An isoleucine in a surface loop of the target, a YrhA family protein from Gammaproteobacteria, sat between the two chains of the starting antibody Fv in the model. Every structure here was predicted, and every effect on binding was judged by computation, without any experiment.

Target sequence: MINDLIGKIRVTANRWGEVLEPEASKVELQGFTEKFKTKFGLEVPIQYEIFLKLVNGLEFNGLIIYGTKNSDNDPDASMLDIFEMNKIFNDSLMFNRLNVIAIGEDSSGLITYDKDTKKFQYRDRIGLDRVEQFSSFDEMLSVEIEKVI

Starting Fv: VH: DVQLQESGPSLVKPSQTLSLTCSVTGDSVTSDFWSWIRKFPGNRLEYMGYVNKDGITYYNPSLKSRISITRDTSKNQYYLDLNSVTTEDTATYYCANQSYYYWGQGTLVTVSA VL: DIVLTQSPATLSVTPGNSVSLSCRASQSRSTVMHWYQQKSHESPRLLIKYTDERLSGIPSRFRGRGRGTRFRLSINSVETEDFGMYFCQQVFLDYFTFGGGTKLEIK

The two are predicted to dock like this:
Amino acid sequence: MINDLIGKIRVTANRWGEVLEPEASKVELQGFTEKFKTKFGLEVPIQYEIFLKLVNGLEFNGLIIYGTKNSDNDPDASMLDIFEMNKIFNDSLMFNRLNVIAIGEDSSGLITYDKDTKKFQYRDRIGLDRVEQFSSFDEMLSVEIEKVI
Amino acid sequence: DVQLQESGPSLVKPSQTLSLTCSVTGDSVTSDFWSWIRKFPGNRLEYMGYVNKDGITYYNPSLKSRISITRDTSKNQYYLDLNSVTTEDTATYYCANQSYYYWGQGTLVTVSA
Amino acid sequence: DIVLTQSPATLSVTPGNSVSLSCRASQSRSTVMHWYQQKSHESPRLLIKYTDERLSGIPSRFRGRGRGTRFRLSINSVETEDFGMYFCQQVFLDYFTFGGGTKLEIK
Repeated sequence: MINDLIGKIRVTANRWGEVLEPEASKVELQGFTEKFKTKFGLEVPIQYEIFLKLVNGLEFNGLIIYGTKNSDNDPDASMLDIFEMNKIFNDSLMFNRLNVIAIGEDSSGLITYDKDTKKFQYRDRIGLDRVEQFSSFDEMLSVEIEKVI
Repeated sequence: DVQLQESGPSLVKPSQTLSLTCSVTGDSVTSDFWSWIRKFPGNRLEYMGYVNKDGITYYNPSLKSRISITRDTSKNQYYLDLNSVTTEDTATYYCANQSYYYWGQGTLVTVSA
Repeated sequence: DIVLTQSPATLSVTPGNSVSLSCRASQSRSTVMHWYQQKSHESPRLLIKYTDERLSGIPSRFRGRGRGTRFRLSINSVETEDFGMYFCQQVFLDYFTFGGGTKLEIK
């Protein structure tokens, strides 16, 4: 399922002359898994790790899923990695009070991973109110990709 | 039909506390985020802060030491207190909901000796 | 702190012509932009939320776009009712900064 969705996006992006981020290397993922546990106190969600083995972060039609390292393809709109983005978000008192990890975003909201329930959530950008909840990363990604295809 | 209306004094002396009330009808103050915004002479808008559905507040860092936003769910109102005002706080004050779809009419508050 | 610079400060236009108002953010931080109209003696009115989502009841001649640090509000075929102040507002968590505004006036 995730392979098929990323494949569709890659075909569309290539048609426009854009190339998605390459997969995360084995060494990169090993370091990432350790850092993720140290910074967030949780194991990397298995389906998110599988996603990173296909594409190390995604930016497509306004949908952003954070990767293991910064992407500098566009200096005016560079995408930061999951650790830097969560550092920025945790400067916000409203975000900091939630027990969540930001996984991605679009123009209207943030995608978060709840540390307590292990569920993925789409939250309104202004108030961080939970708009939608998903049982898995794949379910979340499928819904969010359909909004931008 | 949601309506917001600001009320409070139109004149406040320097060093005093500016206190305003926003009365909300057509919705509950516990169902949305409720904001205060002000417009200075010269048409500059400044976002001041909000109180959210759970009663948690956010304040603009430029105002953080002087501002308080509270609410009374039984009266369906929320409030702005701005301490230690100066003439630089002269502005039209608006209350608004989170989507900024509903705004009050605004109330001009002049800070003058 | 993110600074929003709106340009031009004043835009004079003959009704029927099209215009584009600029809002530039000092930093790119997952920024989205709200756009407001304020006519004399009225409260601000939200026109566009989240950069490009027009509110119900806002005429289709209003269109928002942008990403990163560069955002624009376009008005196709300006009508006499469109004259007034236009403000952009950055929305990113605890950052709700307004731009300085653009005055749209009759030429």

That isoleucine was I126. Numbering ran sequentially along each chain rather than by an antibody scheme. Each trial was made on the best design up to that point, called the parent sequence.

## Trial 1

With heavy-chain Q98→K, S99→D and Y100→F, all in CDR-H3, predicted binding was better than that of the parent sequence. Q98 had hydrogen-bonded to target D124. The lysine formed a salt bridge there instead and still lay against target I126. Positions 99 and 100 had no consistent contact before or after, so the charge pair was the likeliest cause, though it was not tested alone. All three swaps were kept.

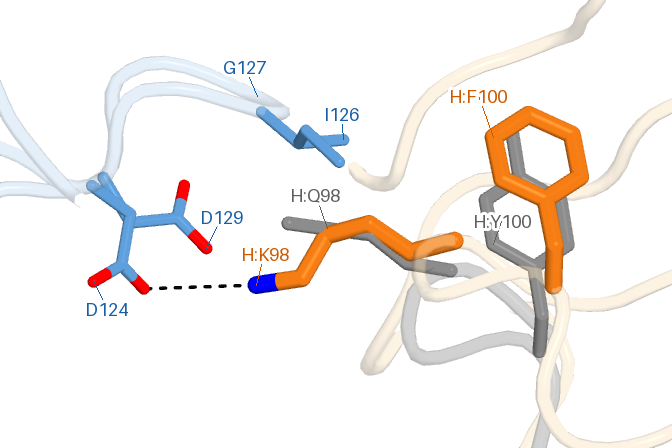
Heavy-chain Q98→K and Y100→F near target D124, I126 and D129, with old side chains gray, new ones orange and target residues blue. In every panel, a dashed line is a polar contact in that particular model; the text follows the consensus of the predictions, so the two can differ.

## Trial 2

In the model, light-chain D94→Y appeared to compromise binding. The CDR-L3 aspartate had hydrogen-bonded to target S92 and the backbone of target M94. Tyrosine rested against target D91 and S92 without those bonds, suggesting that bulk was a poor substitute for a carboxylate. D94 stayed.

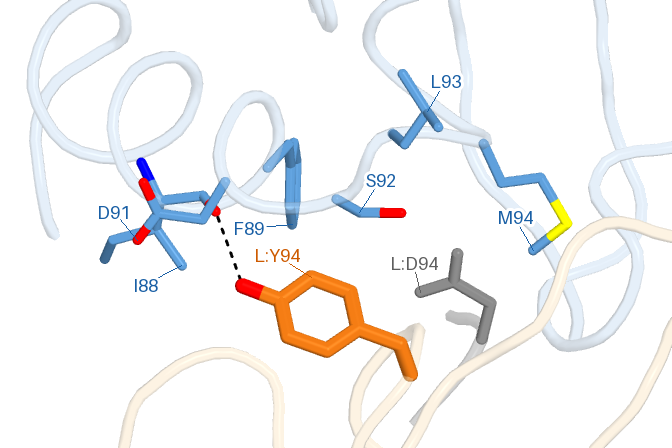
Light-chain D94→Y with target D91, S92 and M94.

## Trial 3

Light-chain F96→Y weakened predicted binding and was dropped. The CDR-L3 phenylalanine had pressed against target I126, which tyrosine only grazed. The added hydroxyl probably suited this nonpolar contact poorly.

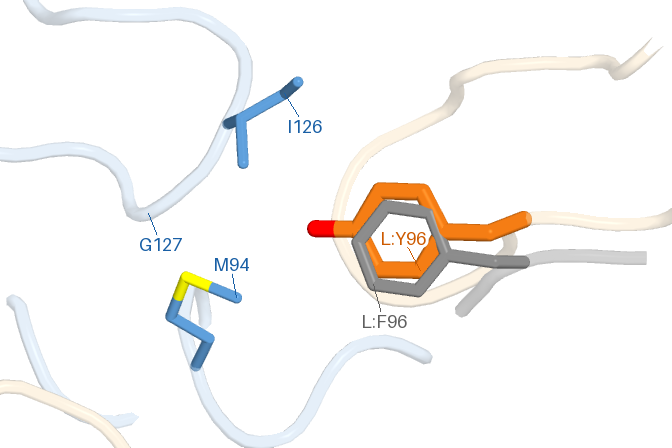
Light-chain F96→Y beside target I126.

## Trial 4

Carrying light-chain S30→K, Y50→E and F92→L, the binder was predicted to underperform the parent sequence by a wide margin. S30 had hydrogen-bonded to target E105 and R125, Y50 had covered target S107, S108 and I126, and F92 had met target I88 and F89. The variant could not be placed reliably, so its contacts offered no explanation. None of the swaps was kept.

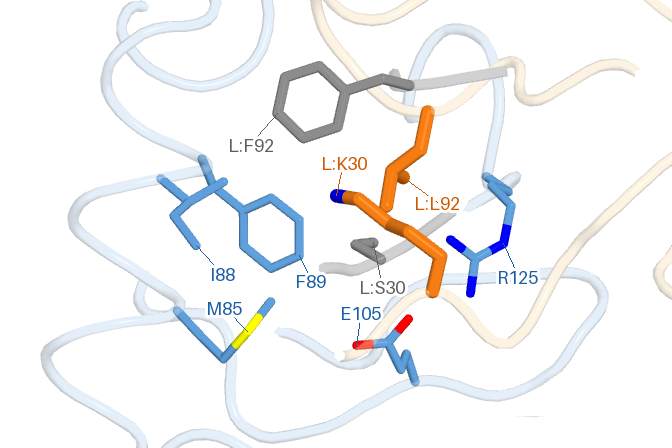
Light-chain S30→K and F92→L with target I88, F89, E105 and R125.

## Trial 5

Taken on its own, heavy-chain I56→L appeared binding-neutral in the prediction. This CDR-H2 position lay against target R97 either way, and leucine also reached target L93, to no evident benefit. I56 stayed.

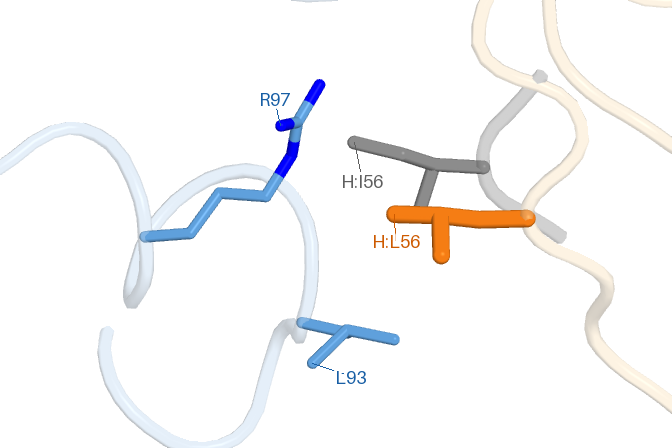
Heavy-chain I56→L with target L93 and R97.

## Trial 6

After heavy-chain I56→V with light-chain Y50→R and F92→Y, computed binding was far worse than that of the parent sequence. The old residues had touched target R97, the S107 loop and the I88/F89 helix, respectively, but the variant's position was too uncertain to read new contacts. As in trial 4, both light-chain aromatics had changed, which hinted that at least one mattered. The set was discarded.

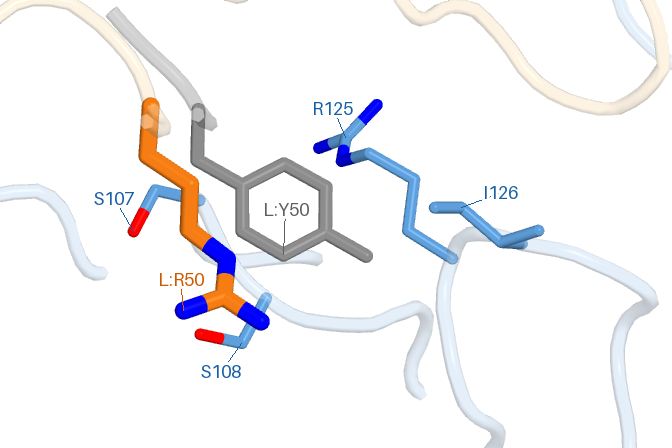
Light-chain Y50→R with target S107, S108, R125 and I126.

## Trial 7

Light-chain V91→I appeared to boost modelled binding and was carried forward. The CDR-L3 valine had touched target I126, and isoleucine reached R125 as well. Heavy-chain F100 also came against target I126. One more carbon probably filled the space around this loop better while keeping it nonpolar.

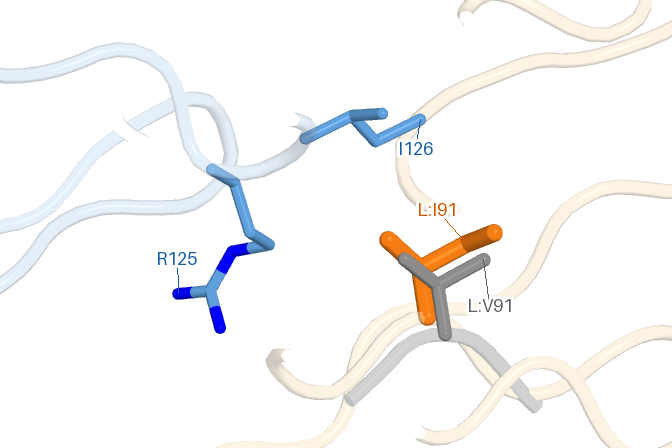
Light-chain V91→I against target R125 and I126.

## Trial 8

Heavy-chain Y50→F and K98→T with light-chain V32→A weakened predicted binding. Threonine still touched target I126 but lost the salt bridge that K98 had been making, in this parent, with target D129. Alanine kept contact with target R125 but not S107, while F50 met target M94 as tyrosine had. Lost charge and lost bulk were both plausible causes. The parent sequence stood.

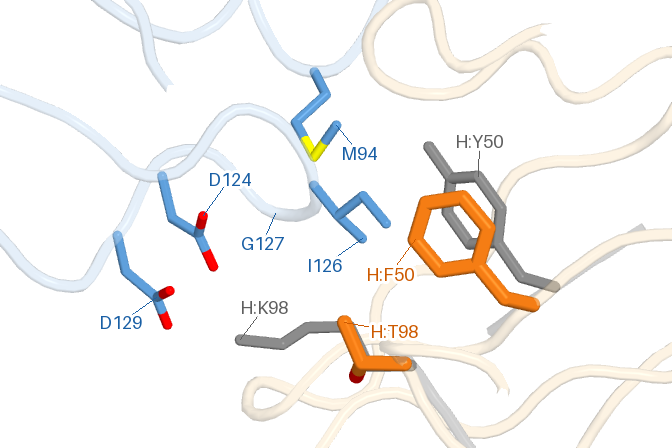
Heavy-chain K98→T and Y50→F with target M94, D124, I126 and D129.

## Trial 9

With heavy-chain I56→Y, the binder was predicted to perform like the parent sequence. The ring lay against target R97 just as isoleucine had, consistent with a position tolerant of different shapes. The swap was not adopted.

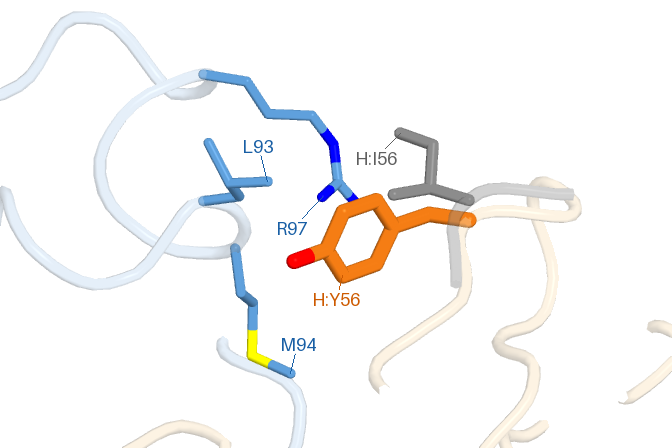
Heavy-chain I56→Y beside target R97.

## Trial 10

Taken together, light-chain S30→G, D94→I and Y95→W appeared to disfavor binding strongly in the model. Glycine lost the serine's hydrogen bonds to target E105 and R125, and isoleucine lost the aspartate's to target S92 and the L93 backbone. Tryptophan gained a contact with target I88, which probably could not offset the missing polar anchors. All were rejected.

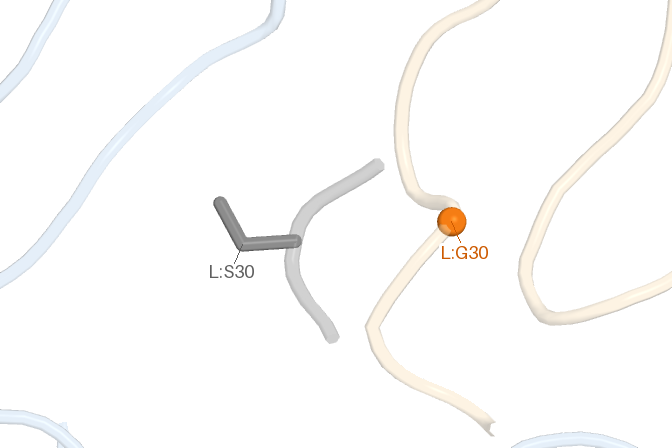
Light-chain S30→G, with the old binder overlaid on the new pose and no target residue near enough to draw.

## Trial 11

Predicted binding after heavy-chain Y50→F with light-chain Y50→R and Y95→L was worse than that of the parent sequence. In CDR-L2, arginine kept the tyrosine's contacts with target S107 and S108 but lost R125 and I126. Heavy-chain F50 still met target M94, and light-chain 95 still only brushed target D91. Thinner coverage of the I126 loop was a likely cause, and nothing was kept.

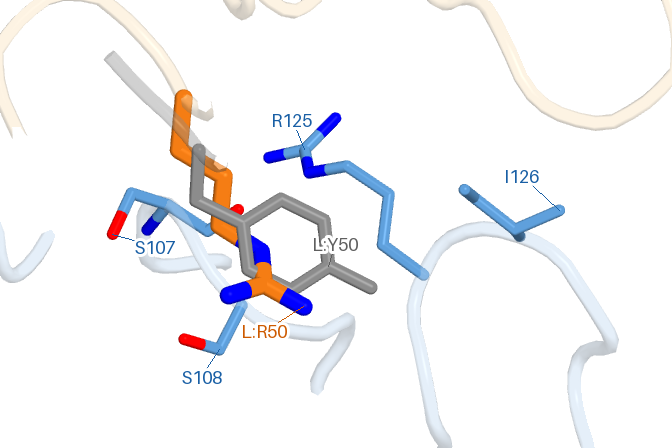
Light-chain Y50→R near target S107, S108, R125 and I126.

## Trial 12

According to the model, heavy-chain N52→D and Y101→D with light-chain D94→E appeared to boost binding. N52 in CDR-H2 had made no lasting contact, whereas aspartate formed a salt bridge with target R97. E94 preserved the hydrogen bonds to target S92 and the L93 backbone and also touched target M94. Position 101 made no consistent contact in either form. Either of the other swaps could have supplied the gain, and all three were kept.

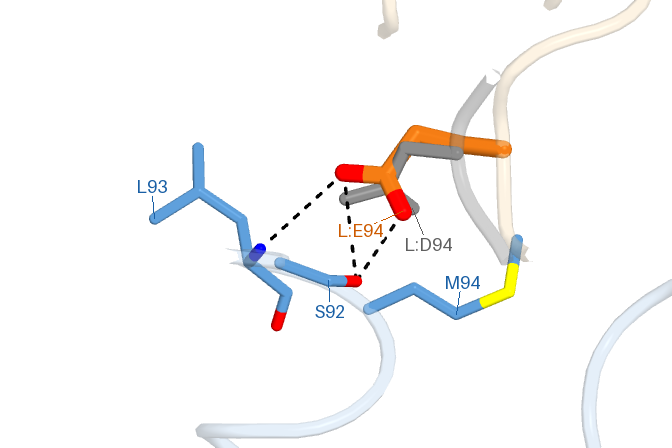
Light-chain D94→E with target S92, L93 and M94.

## Trial 13

Heavy-chain Y50→F with light-chain L93→Y and E94→M weakened computed binding. Tyrosine 93 gave up target S92 but reached L110, L128 and R125, hydrogen-bonding to the last. Heavy-chain F50 kept its contact with target M94. However, the new methionine lost the glutamate's hydrogen bonds, and heavy-chain K98 lost its bridge to target D129. These polar losses may have outweighed the added contact. The swaps were dropped.

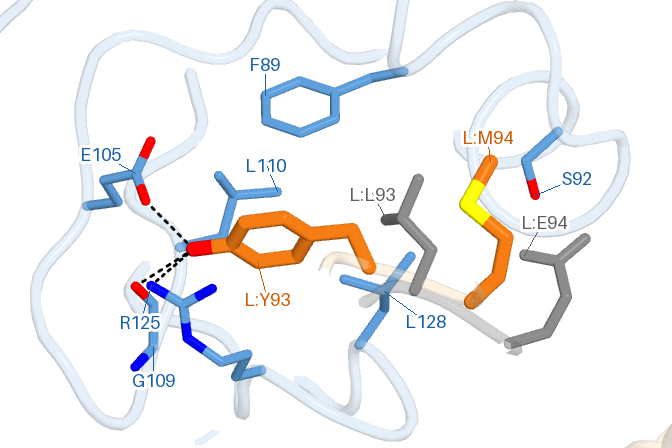
Light-chain L93→Y and E94→M with target F89, S92, L110, R125 and L128.

## Trial 14

With heavy-chain F33→L and I56→Y, the binder was predicted to outperform the parent sequence. In CDR-H1, leucine only skimmed target I126 and G127, where phenylalanine had sat firmly. Y56 stayed against target R97, and heavy-chain K53 settled against target D129. The neutral trial 9 pointed toward F33→L, but it had used an earlier parent, and the contacts did not clearly explain the gain. Both swaps were kept.

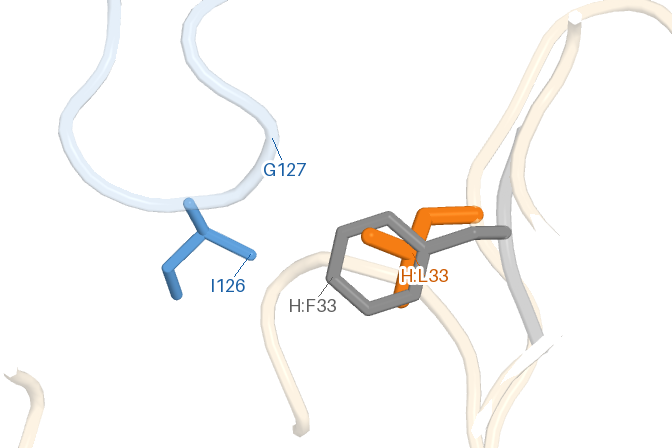
Heavy-chain F33→L beside target I126 and G127.

## Trial 15

Together, heavy-chain D52→E and light-chain R29→E and Y50→R appeared to disfavor binding in the prediction. E52 retained the bridge to target R97. In CDR-L1, E29 still met target S78, L80 and M85 but lost I88. R50 gained a hydrogen bond to target S108 but lost contact with R125. Heavy-chain K98 also lost its bridge to target D129, and heavy-chain D32 and D99 came near target D129 and D124, so repulsion may have contributed. The parent sequence stood.

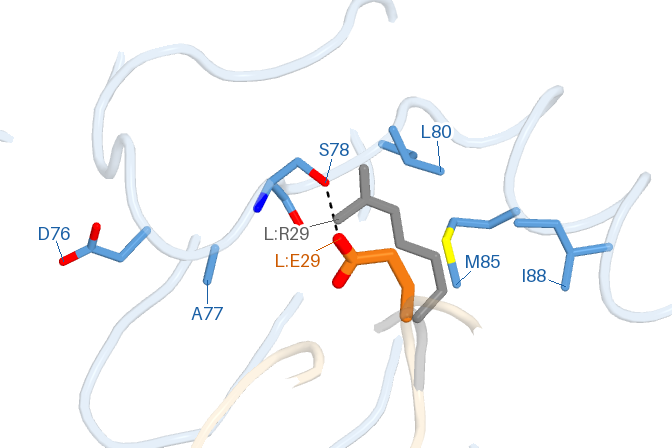
Light-chain R29→E with target S78, L80, M85 and I88.

## The resulting design

The best design came from trial 14. Its predicted binding was far better than the start's, with a confidently modelled interface.

Final Fv: VH: DVQLQESGPSLVKPSQTLSLTCSVTGDSVTSDLWSWIRKFPGNRLEYMGYVDKDGYTYYNPSLKSRISITRDTSKNQYYLDLNSVTTEDTATYYCANKDFDYWGQGTLVTVSA VL: DIVLTQSPATLSVTPGNSVSLSCRASQSRSTVMHWYQQKSHESPRLLIKYTDERLSGIPSRFRGRGRGTRFRLSINSVETEDFGMYFCQQIFLEYFTFGGGTKLEIK

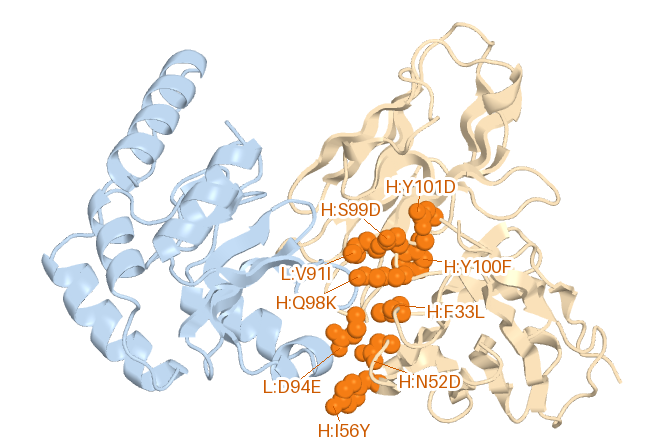
The final complex, with the target pale blue, the binder pale orange and side chains changed from the start as orange spheres.

The predictions favored nonpolar side chains around target I126, supplied by light-chain I91 and F96 and heavy-chain F100. They also favored matched charges: heavy-chain K98 and K53 toward target D124 and D129, heavy-chain D52 toward target R97, and light-chain R67 toward target E59. The best designs kept a small hydrogen-bonding serine at light-chain 30, a carboxylate at light-chain 94 for target S92, and aromatics at light-chain 50 and 92. Heavy-chain 56 accepted isoleucine, leucine or tyrosine.

The clearest swaps to avoid were tyrosines at light-chain 94 and 96, each predicted to weaken binding alone. Replacing light-chain S30 or Y50, losing heavy-chain K98, or removing the hydroxyl of heavy-chain Y50 also went with weaker predicted binding, but only ever alongside other swaps.